# An antibody Fv against the helical face of CutA

A tryptophan set in a helix was the landmark of this site on the divalent-cation tolerance protein CutA from Mariprofundus erugo. Around it lay alanines, a proline, a histidine and several glutamates, with a second tryptophan on a nearby strand.

Target sequence: MAHISIIQTTLGSPDDAEKITTALLDEHLAACVQTSGPIISSYRWQGNIDNSREWRLTIKTTEANCPAVVSWLEAHHPYQTPEIIWQSLGCTDAYAAWCHDSVRQEQGE

Starting Fv: VH: QVQLQQSGPGLVKPSGTLSLTCAVSGASLSIVDFFSWVRQSPGRGLEWIGGIYVDGKARYSPSLKSRVTMSVDQPKNQFSLHLTSVTAADTAVYYCARLYGVNHYWGQGTLVTVSS VL: DIQLTQSPSSLSVSVGDRVTITCRASQAIGKFLAWYQQKPGKAPKLLLYAASYLQSGVPSRFSGSGSGTDFTLTISSLQPEDFATYYCQHFYGIYFFGGGTKVEIK

Co-folded model of the target and the binder:
């Protein structure tokens, strides 16, 4: 059974979503980044239910790269306490192979 | 091919500063790369010292945090380690490394001896 | 701060033996665990990542298991080239290494 990692986070602007998407894809740390939004996020803050608009990134990468993506997001995310959640998912062999081929081993080879 | 080449003195006096540089060749520095320094002595095994992203964001081992700094020189494709107030316990082989994903790169190692 | 405790610290074994090395994390780390092999005078070599995935070129006699806090590296039938020191490693923001397990010839 082939597996990949999926990582999800949210951002307060489409510009931030694009910056993170570009960093992960251009540097081959992720195979695919899907941006959805705007979404409405509802949560309890200081005794009230607050709503905000956000953009969700769904990041597909290899199991090997998942810790690096999570750690990079934690170091570079614009929020003080960002949503960074992940899981391992079964996928087709062809999709797993595409994901592995899409994440850079090293340039110049 | 990516290569990490270390440079710096192998002998440091007690209470002095250990300084090492790692030059990266074969690729441009990536904004997602996290370059690390790891050391090894007989009494400690492998010990991570710290790591740095190319934008200067650094993380340090809690046990060494008060004595360690790292920097990046992005135009030169180089990362540097500075460890202050050294004692004999800091005698070790020092490696720079990039350890993310499946392709791991290690420098050649530098034995640094802290001795009068 | 996460601690990785390996056991045993060393073992004396013969070629053909089944070898089991454990790594315990002081708190749950999911599957964010790697295993390295190191021979004297050499840099460590990645064996397994994500607890159970073999690095390219690593023989199938190596396997890994575990999730959460308890992890195991197994060598199903030890070969002469497998005498080495083995480390577990966790990365989340910073790196943590286990203390190592030296596998020696009996």
């Amino acid at each position: 059974m082939a597996h990949i990692s999926i990582i999800q986070t949210t951002l307060g602007s489409p510009d931030d979503a694009e910056k993170i998407t570009t960093a992960l894809l251009d540097e081959h740390l992720a195979a695919c980044v899907q941006t959805s939004g705007p979404i409405i996020s509802s949560y309890r803050w200081q005794g009230n239910i607050d709503n905000s608009r956000e953009w969700r990134l769904t990041i597909k990468t290899t199991e090997a790269n998942c810790p690096a993506v999570v750690s990079w997001l934690e170091a570079h995310h614009p929020y003080q306490t960002p949503e960074i959640i992940w899981q391992s998912l079964g996928c087709t062999d062809a999709y797993a192979a595409w994901c592995h081929d899409s994440v850079r081993q090293e340039q110049g080879e | 091919q990516v290569q990490l080449q270390q440079s710096g003195p192998g002998l440091v006096k007690p209470s002095g500063t250990l300084s090492l540089t790692c030059a990266v060749s074969g690729a441009s520095l990536s904004i997602v790369d996290f370059f690390s320094w790891v050391r090894q002595s007989p009494g400690r095994g492998l010990e991570w010292i710290g790591g740095i992203y190319v934008d200067g964001k650094a993380r340090y081992s809690p046990s060494l945090k008060s004595r360690v700094t790292m920097s990046v020189d992005q135009p030169k494709n180089q990362f540097s380690l500075h460890l202050t107030s050294v004692t004999a316990a800091d005698t070790a082989v020092y490696y720079c490394a990039r350890l993310y994903g499946v392709n791991h790169y290690w420098g050649q190692g530098t034995l640094v001896t802290v001795s009068s | 701060d996460i601690q990785l405790t390996q056991s045993p610290s060393s073992l004396s074994v013969s070629v053909g033996d089944r070898v089991t090395i454990t790594c315990r994390a002081s708190q749950a780390i999911g599957k964010f665990l790697a295993w390295y092999q190191q021979k004297p005078g050499k840099a460590p070599k990645l064996l397994l990542y994500a607890a159970s995935y073999l690095q390219s070129g690593v023989p199938s006699r190596f396997s890994g298991s575990g999730s959460g806090t308890d992890f195991t590296l197994t060598i199903s039938s030890l070969q002469p080239e497998d005498f080495a020191t083995y480390y577990c490693q966790h990365f989340y923001g910073i790196y943590f290494f286990g203390g190592g397990t030296k596998v020696e010839i009996k």

All structures and binding outcomes here were predicted by computer, and none was measured. Numbering is sequential along each chain, with no antibody scheme applied. Binder residues carry VH or VL, and all others belong to the target.

In the starting model, VH I31, VH V32 and VH Y53 gathered around the helical tryptophan, W72. VH S30 hydrogen-bonded to E27 and VH D55 to H76, while VH Y100 lay against L29 and A68. VL F32 covered C66, P67, V70 and W86, and VL Y92 reached E74. A script chose the swaps, and each step was built on the current lead and compared with it.

## Step 1: VL F91→V and VL I94→Y

The swaps VL F91→V and VL I94→Y, both in CDR-L3, ranked better than the start. VL F91 had rested against P67 and S71, and the smaller valine kept only P67. Neither side chain at VL 94 made steady contact. Elsewhere, VH Y53 gained a hydrogen bond to the W72 backbone, and VL F32 lost V70. Less bulk may have let the loop settle against the helix, though neither swap was tested alone. Both were carried forward in the current lead.

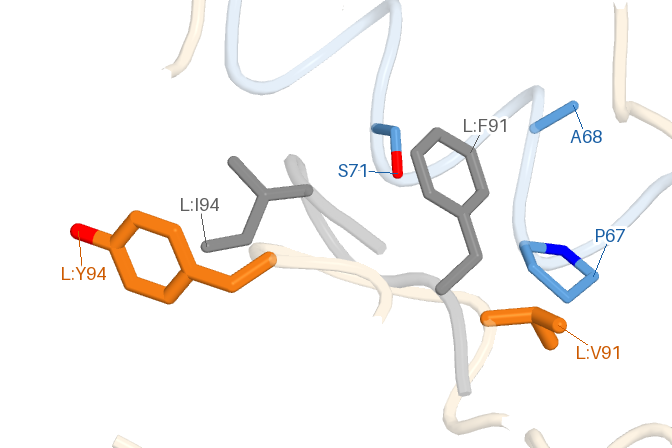
VL F91→V and VL I94→Y with target P67, A68 and S71, old side chains in gray, new ones in orange and target residues in blue. Only one of the repeated predictions is pictured each time, with dashes for its possible hydrogen bonds; the discussion ignores those that don't recur across predictions.

## Step 2: VH D33→S, VH Y100→R and VL G30→Y

Together, VH D33→S, VH Y100→R and VL G30→Y were predicted to be neutral. The CDR-H3 arginine retained the tyrosine's contacts with L29 and A68 and added hydrogen bonds to Q105 and the E27 backbone. From previously unengaged positions, VL Y30 reached W86 and VH S33 grazed E27. However, VH S30 lost its bond to E27 and VH I31 left A23, which may have cancelled the gains. The current lead stayed.

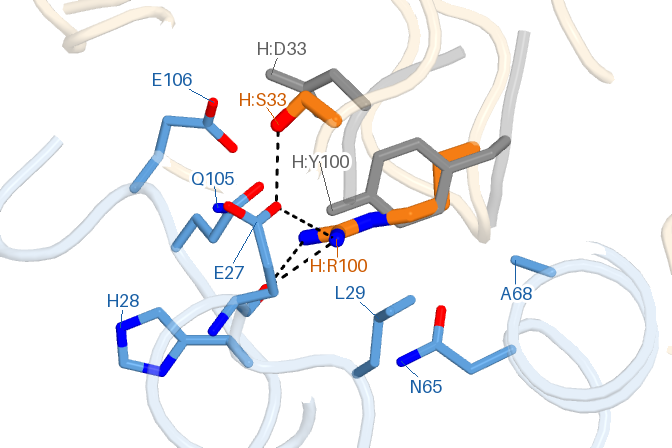
VH Y100→R and VH D33→S with target residues including E27, L29, A68 and Q105.

## Step 3: VH D33→G and VL Y95→W

With VH D33→G and VL Y95→W, the design ranked worse. In the current lead, VL Y95 of CDR-L3 hydrogen-bonded to S71, whereas the tryptophan simply leaned on it. The glycine only brushed E27, and both VH I31 and VH Y53 lost their hydrogen bonds with W72. A looser CDR-H1 or the bulkier indole could have disturbed that region.

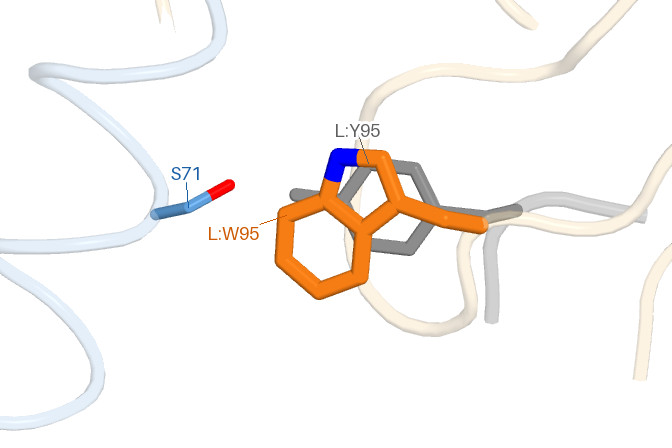
VL Y95→W beside target S71.

## Step 4: VH Y100→K and VL Y92→F

The pair VH Y100→K and VL Y92→F was predicted to be deleterious. Lysine traded L29 and A68 for hydrogen bonds to Q105 and the E27 backbone. Phenylalanine kept V70 and found W86, but without a hydroxyl it could not bond to E74. Since arginine had made similar polar contacts in step 2 at no net cost, the lost E74 bond and the vacated L29 and A68 were plausible causes.

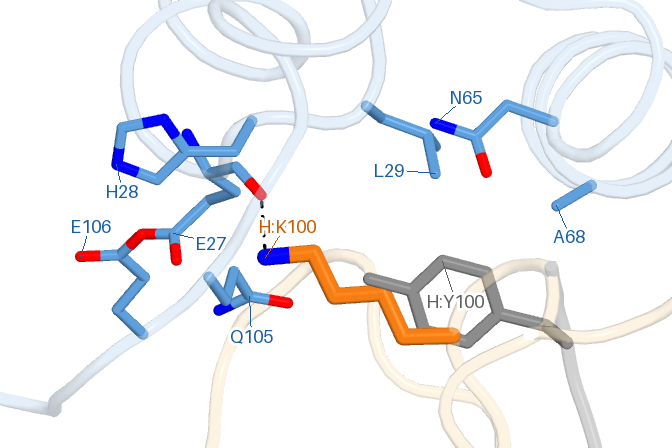
VH Y100→K among target residues including E27, L29, A68 and Q105.

## Step 5: VH D55→L, VH G101→W and VL Y92→K

Combining VH D55→L, VH G101→W and VL Y92→K ranked far worse. The Fv could not be placed reliably, so only the old contacts offered clues. The swaps removed the groups that had bonded to H76 and E74, and put an indole where the CDR-H3 glycine had skimmed A64 and N65, possibly with little room to spare.

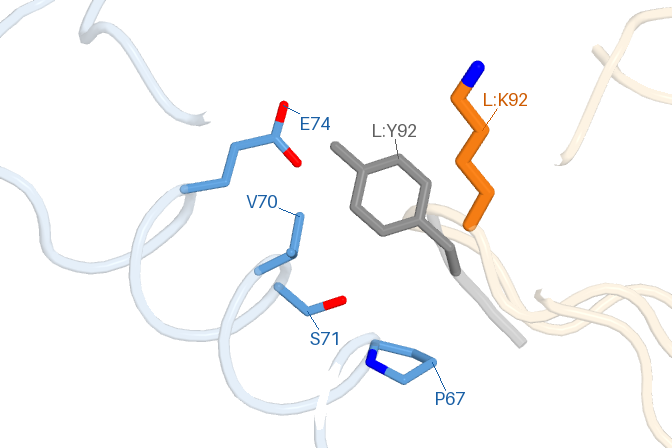
VL Y92→K laid onto the earlier design's pose, with target P67, V70, S71 and E74.

## Step 6: VH D55→T and VL Y95→T

The ranking was essentially unchanged by VH D55→T and VL Y95→T. In CDR-H2, threonine preserved the hydrogen bond to H76 and also nestled against it. The short VL T95 no longer reached S71, suggesting that this bond was dispensable here. VH Y100 moved from L29 and A68 to Q105, while VH V102 picked up A64 and VL F32 regained V70. Neither swap was kept.

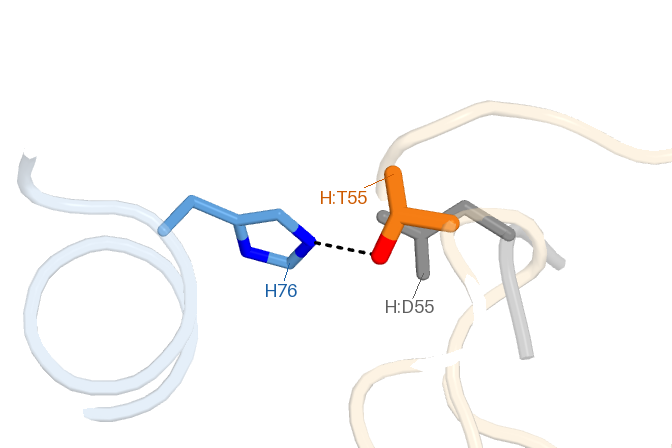
VH D55→T next to target H76.

## Step 7: VH G101→Y and VL F32→L

Introducing VH G101→Y with VL F32→L was predicted to be strongly deleterious. No dependable complex emerged. The CDR-L1 phenylalanine had spanned C66, P67 and W86, and proline and tryptophan both pair well with a flat aromatic face, which leucine lacks. A ring in place of the glycine may also have crowded A64 and N65.

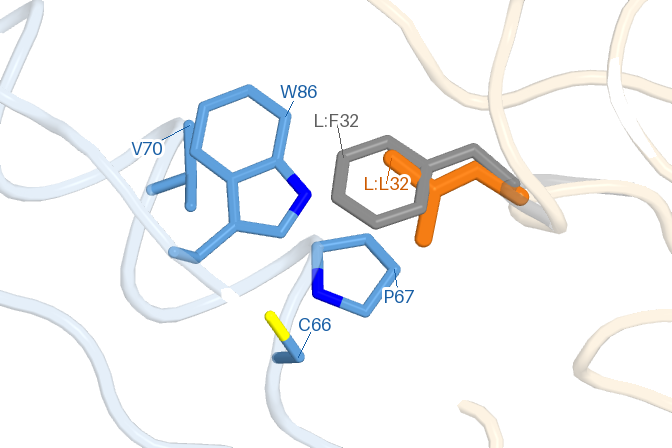
VL F32→L superposed on the earlier design's pose, with target C66, P67, V70 and W86.

## Step 8: VH R98→L and VH Y100→N

The CDR-H3 swaps VH R98→L and VH Y100→N ranked far below the current lead. VH R98 had made only glancing contact with Q107, and leucine found no steady partner. Asparagine merely grazed A68 and R104, giving up the tyrosine's cover of L29 and A68. New contacts formed near the target's C-terminus, including a salt bridge from VH D33 to R104, but VL V91 lost P67. Those gains apparently could not replace packing against the helices.

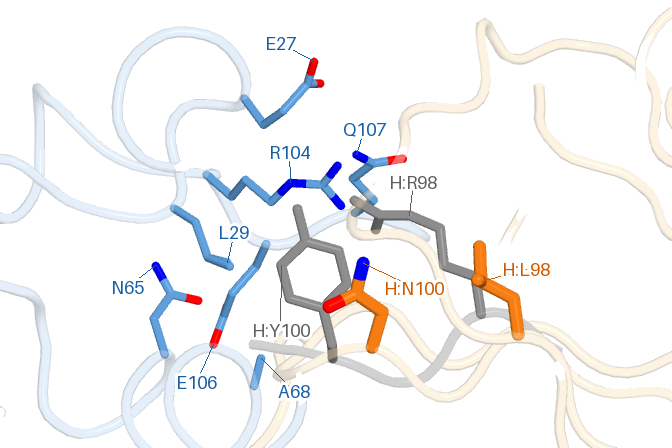
VH Y100→N and VH R98→L with target residues including L29, A68, R104 and Q107.

## Step 9: VL F32→E and VL Y95→N

A variant carrying VL F32→E and VL Y95→N ranked far worse. Its position on the target was uncertain. In the old pose, glutamate would have brought a charge onto the nonpolar patch of C66, P67 and W86, where shedding water would be costly. That seemed the likelier problem, as step 6 had tolerated losing the bond between VL Y95 and S71.

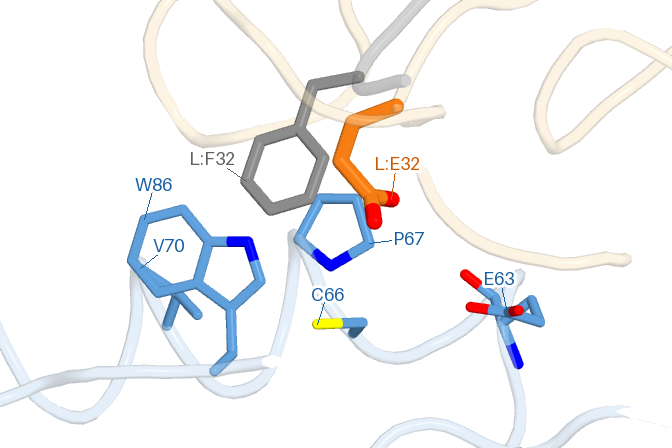
VL F32→E laid onto the earlier design's pose, with target E63, C66, P67, V70 and W86.

## Step 10: VH Y53→I and VH R59→Y

In CDR-H2, VH Y53→I and VH R59→Y were predicted to be highly deleterious. The model gave no trustworthy arrangement. VH Y53 had lain across W72, A75 and H76 while bonding to the W72 backbone, and isoleucine offered neither its breadth nor its hydroxyl. VH R59 had hardly met E74, so suspicion fell mainly on the lost ring.

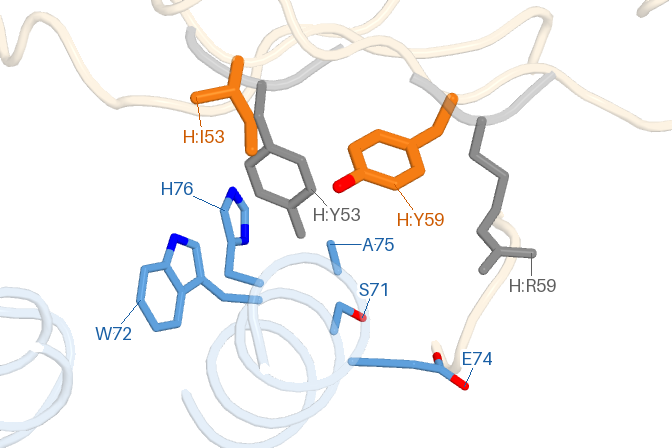
VH Y53→I and VH R59→Y on the earlier design's pose, with target S71, W72, E74, A75 and H76.

## Step 11: VH Y53→D, VH R98→K and VH Y100→N

The triple swap VH Y53→D, VH R98→K and VH Y100→N ranked much worse. The binding mode was left unresolved. Short polar side chains replaced both the tyrosine on W72 and the one on L29 and A68. Losing so much aromatic surface probably mattered more than the conservative change at VH 98.

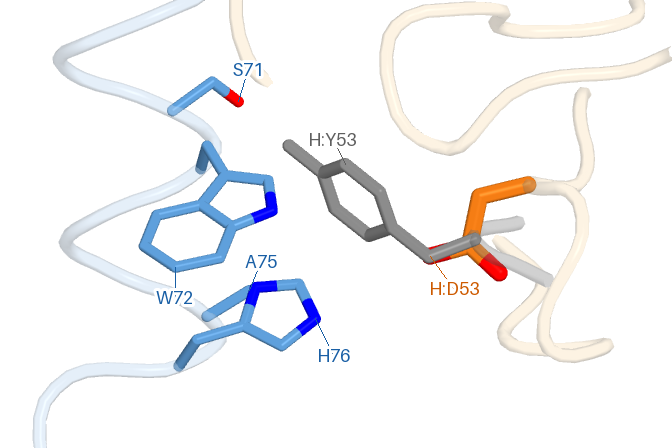
VH Y53→D with target S71, W72, A75 and H76.

## Step 12: VH I31→L and VH K57→E

For VH I31→L with VH K57→E, the prediction was strongly deleterious. There was no reliable structure to inspect. VH I31 had fitted against A23 and E27 with its backbone bonded to W72, and leucine's different branching may have upset that fit. VH K57 had run alongside A75 and H76, where glutamate would have added negative charge near VH D55.

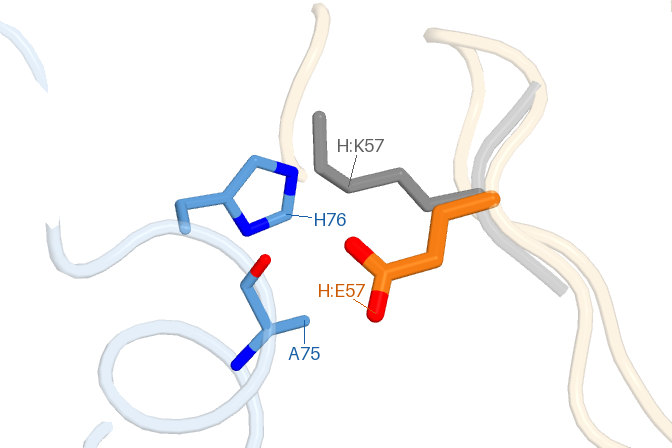
VH K57→E placed on the earlier design's pose, beside target A75 and H76.

## Step 13: VL Y49→I and VL Y53→M

After VL Y49→I and VL Y53→M, the design ranked far worse. At the framework position, isoleucine still met A64 as the tyrosine had. In CDR-L2, methionine only skimmed E63 and A64, whereas the ring had rested on E63. The pose shifted and VH Y100 lost L29, so these tyrosines may have helped set the angle of the whole Fv.

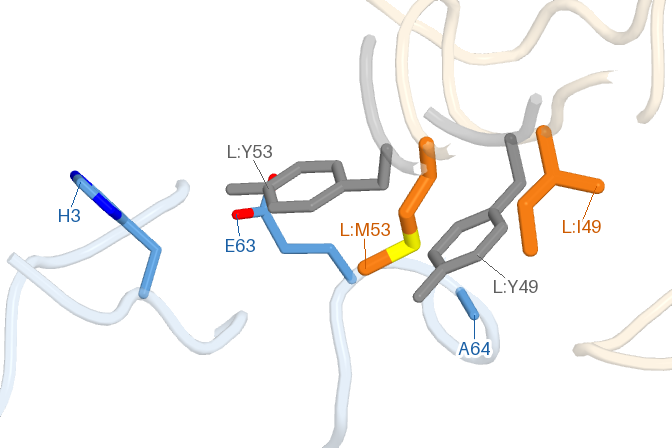
VL Y53→M and VL Y49→I with target H3, E63 and A64.

## Step 14: VL F32→V and VL Y53→K

Pairing VL F32→V with VL Y53→K was predicted to be severely deleterious. No convincing docking was found. Valine was probably too small to stretch from P67 to W86. Lysine might in principle have paired with E63, but any such attraction did not make up for removing both aromatic rings.

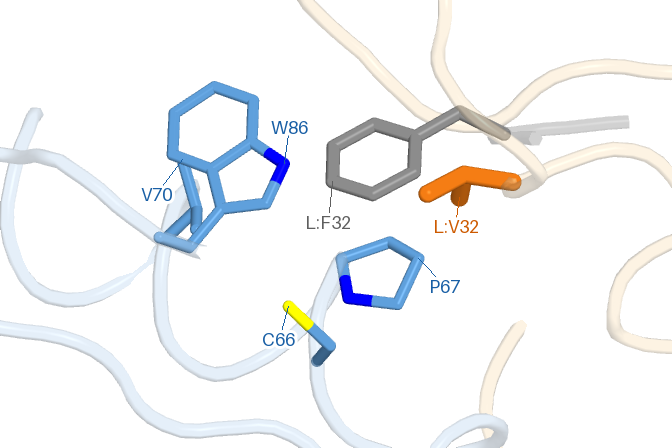
VL F32→V overlaid on the earlier design's pose, with target C66, P67, V70 and W86.

## Step 15: VH S30→Y, VH D33→R and VL Y92→N

The set VH S30→Y, VH D33→R and VL Y92→N ranked far worse. Its placement was too uncertain to assign a cause from contacts. CDR-H1 lost the small serine that had bonded to E27 and underwent a charge reversal nearby. Asparagine was probably too short to copy VL Y92, which had lain along V70 and S71 and bonded to E74.

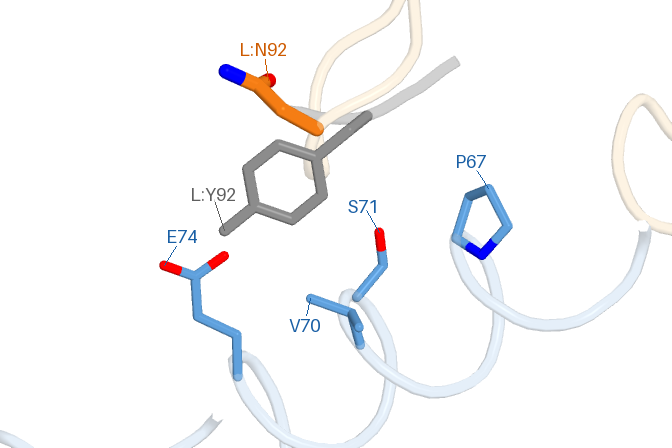
VL Y92→N laid onto the earlier design's pose, with target P67, V70, S71 and E74.

## Step 16: VH R59→K, VH Y100→R and VL F32→W

Together, VH R59→K, VH Y100→R and VL F32→W were predicted to be beneficial. The tryptophan kept P67 and W86 and exchanged C66 for V70. VH R100 left L29 and A68 to form a salt bridge with E27 and lie against Q105, while VH K59 dropped a faint contact with E74. VH V32 gained A23 and VH N103 bonded to Q105, although VH Y53 lost its bond to the W72 backbone.

The broader ring and the charge pair were both plausible contributors, but neither was isolated, and the same arginine had been part of a neutral set in step 2. All three swaps entered the current lead.

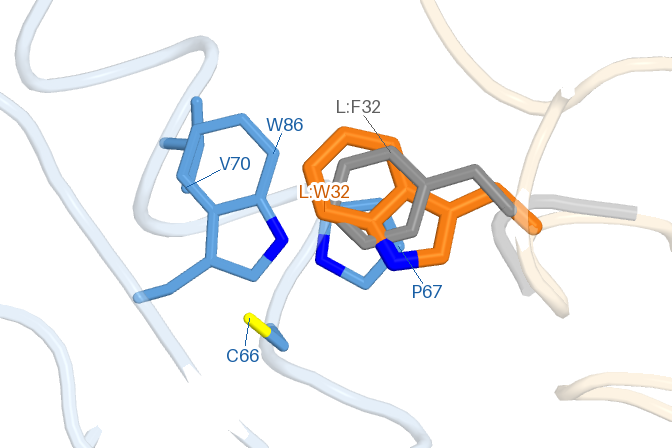
VL F32→W with target C66, P67, V70 and W86.

## Step 17: VH G101→L and VH N103→H

With VH G101→L and VH N103→H in CDR-H3, the design ranked worse. Leucine pressed against L29 and N65, which the glycine had only brushed. Histidine lost the asparagine's hydrogen bond to Q105, and VH V32 came away from A23. The added packing seemingly failed to repay those losses, or itself strained the loop.

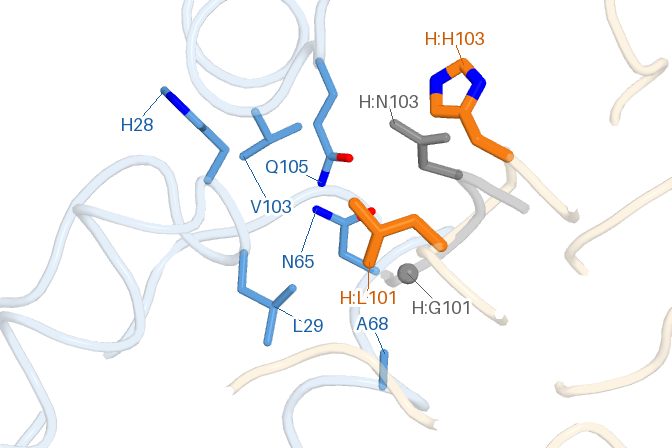
VH G101→L and VH N103→H with target residues including L29, N65, A68 and Q105.

## The final design and what the target favored

The best design came from step 16 and ranked far better than the start. It carried VL F91→V and VL I94→Y, followed by VH R59→K, VH Y100→R and VL F32→W.

Final Fv: VH: QVQLQQSGPGLVKPSGTLSLTCAVSGASLSIVDFFSWVRQSPGRGLEWIGGIYVDGKAKYSPSLKSRVTMSVDQPKNQFSLHLTSVTAADTAVYYCARLRGVNHYWGQGTLVTVSS VL: DIQLTQSPSSLSVSVGDRVTITCRASQAIGKWLAWYQQKPGKAPKLLLYAASYLQSGVPSRFSGSGSGTDFTLTISSLQPEDFATYYCQHVYGYYFFGGGTKVEIK

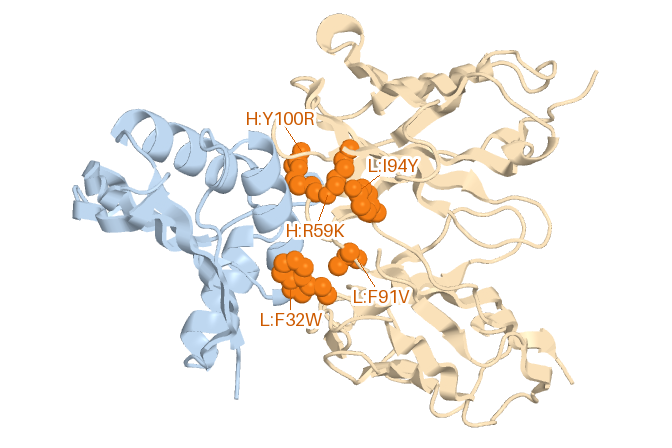
The final complex, with the target in pale blue, the binder in pale orange and side chains that differ from the start as orange spheres.

The predictions favored an aromatic partner for each of the site's tryptophans, although swaps always came in groups, so every positional preference remained an inference. W72 was met by tyrosine at VH 53, supported by the branched VH I31 and VH V32. The patch of P67, V70 and W86 suited phenylalanine or tryptophan at VL 32, with a compact valine at VL 91 also on P67. Tyrosines at VL 49 and VL 53 held the edge at A64 and E63.

Around that core, the models favored matched polar groups: arginine at VH 100 for E27, asparagine at VH 103 for Q105, tyrosine at VL 92 for E74, and aspartate or threonine at VH 55 for H76. VH K59 and VL Y94 had no steady contacts to explain a role.

The changes to avoid, by these predictions, were nonaromatic residues at VL 32, VH 53 or VL 53, a short asparagine at VH 100, bulky replacements for VH G101, and loss of the tyrosine at VL 92.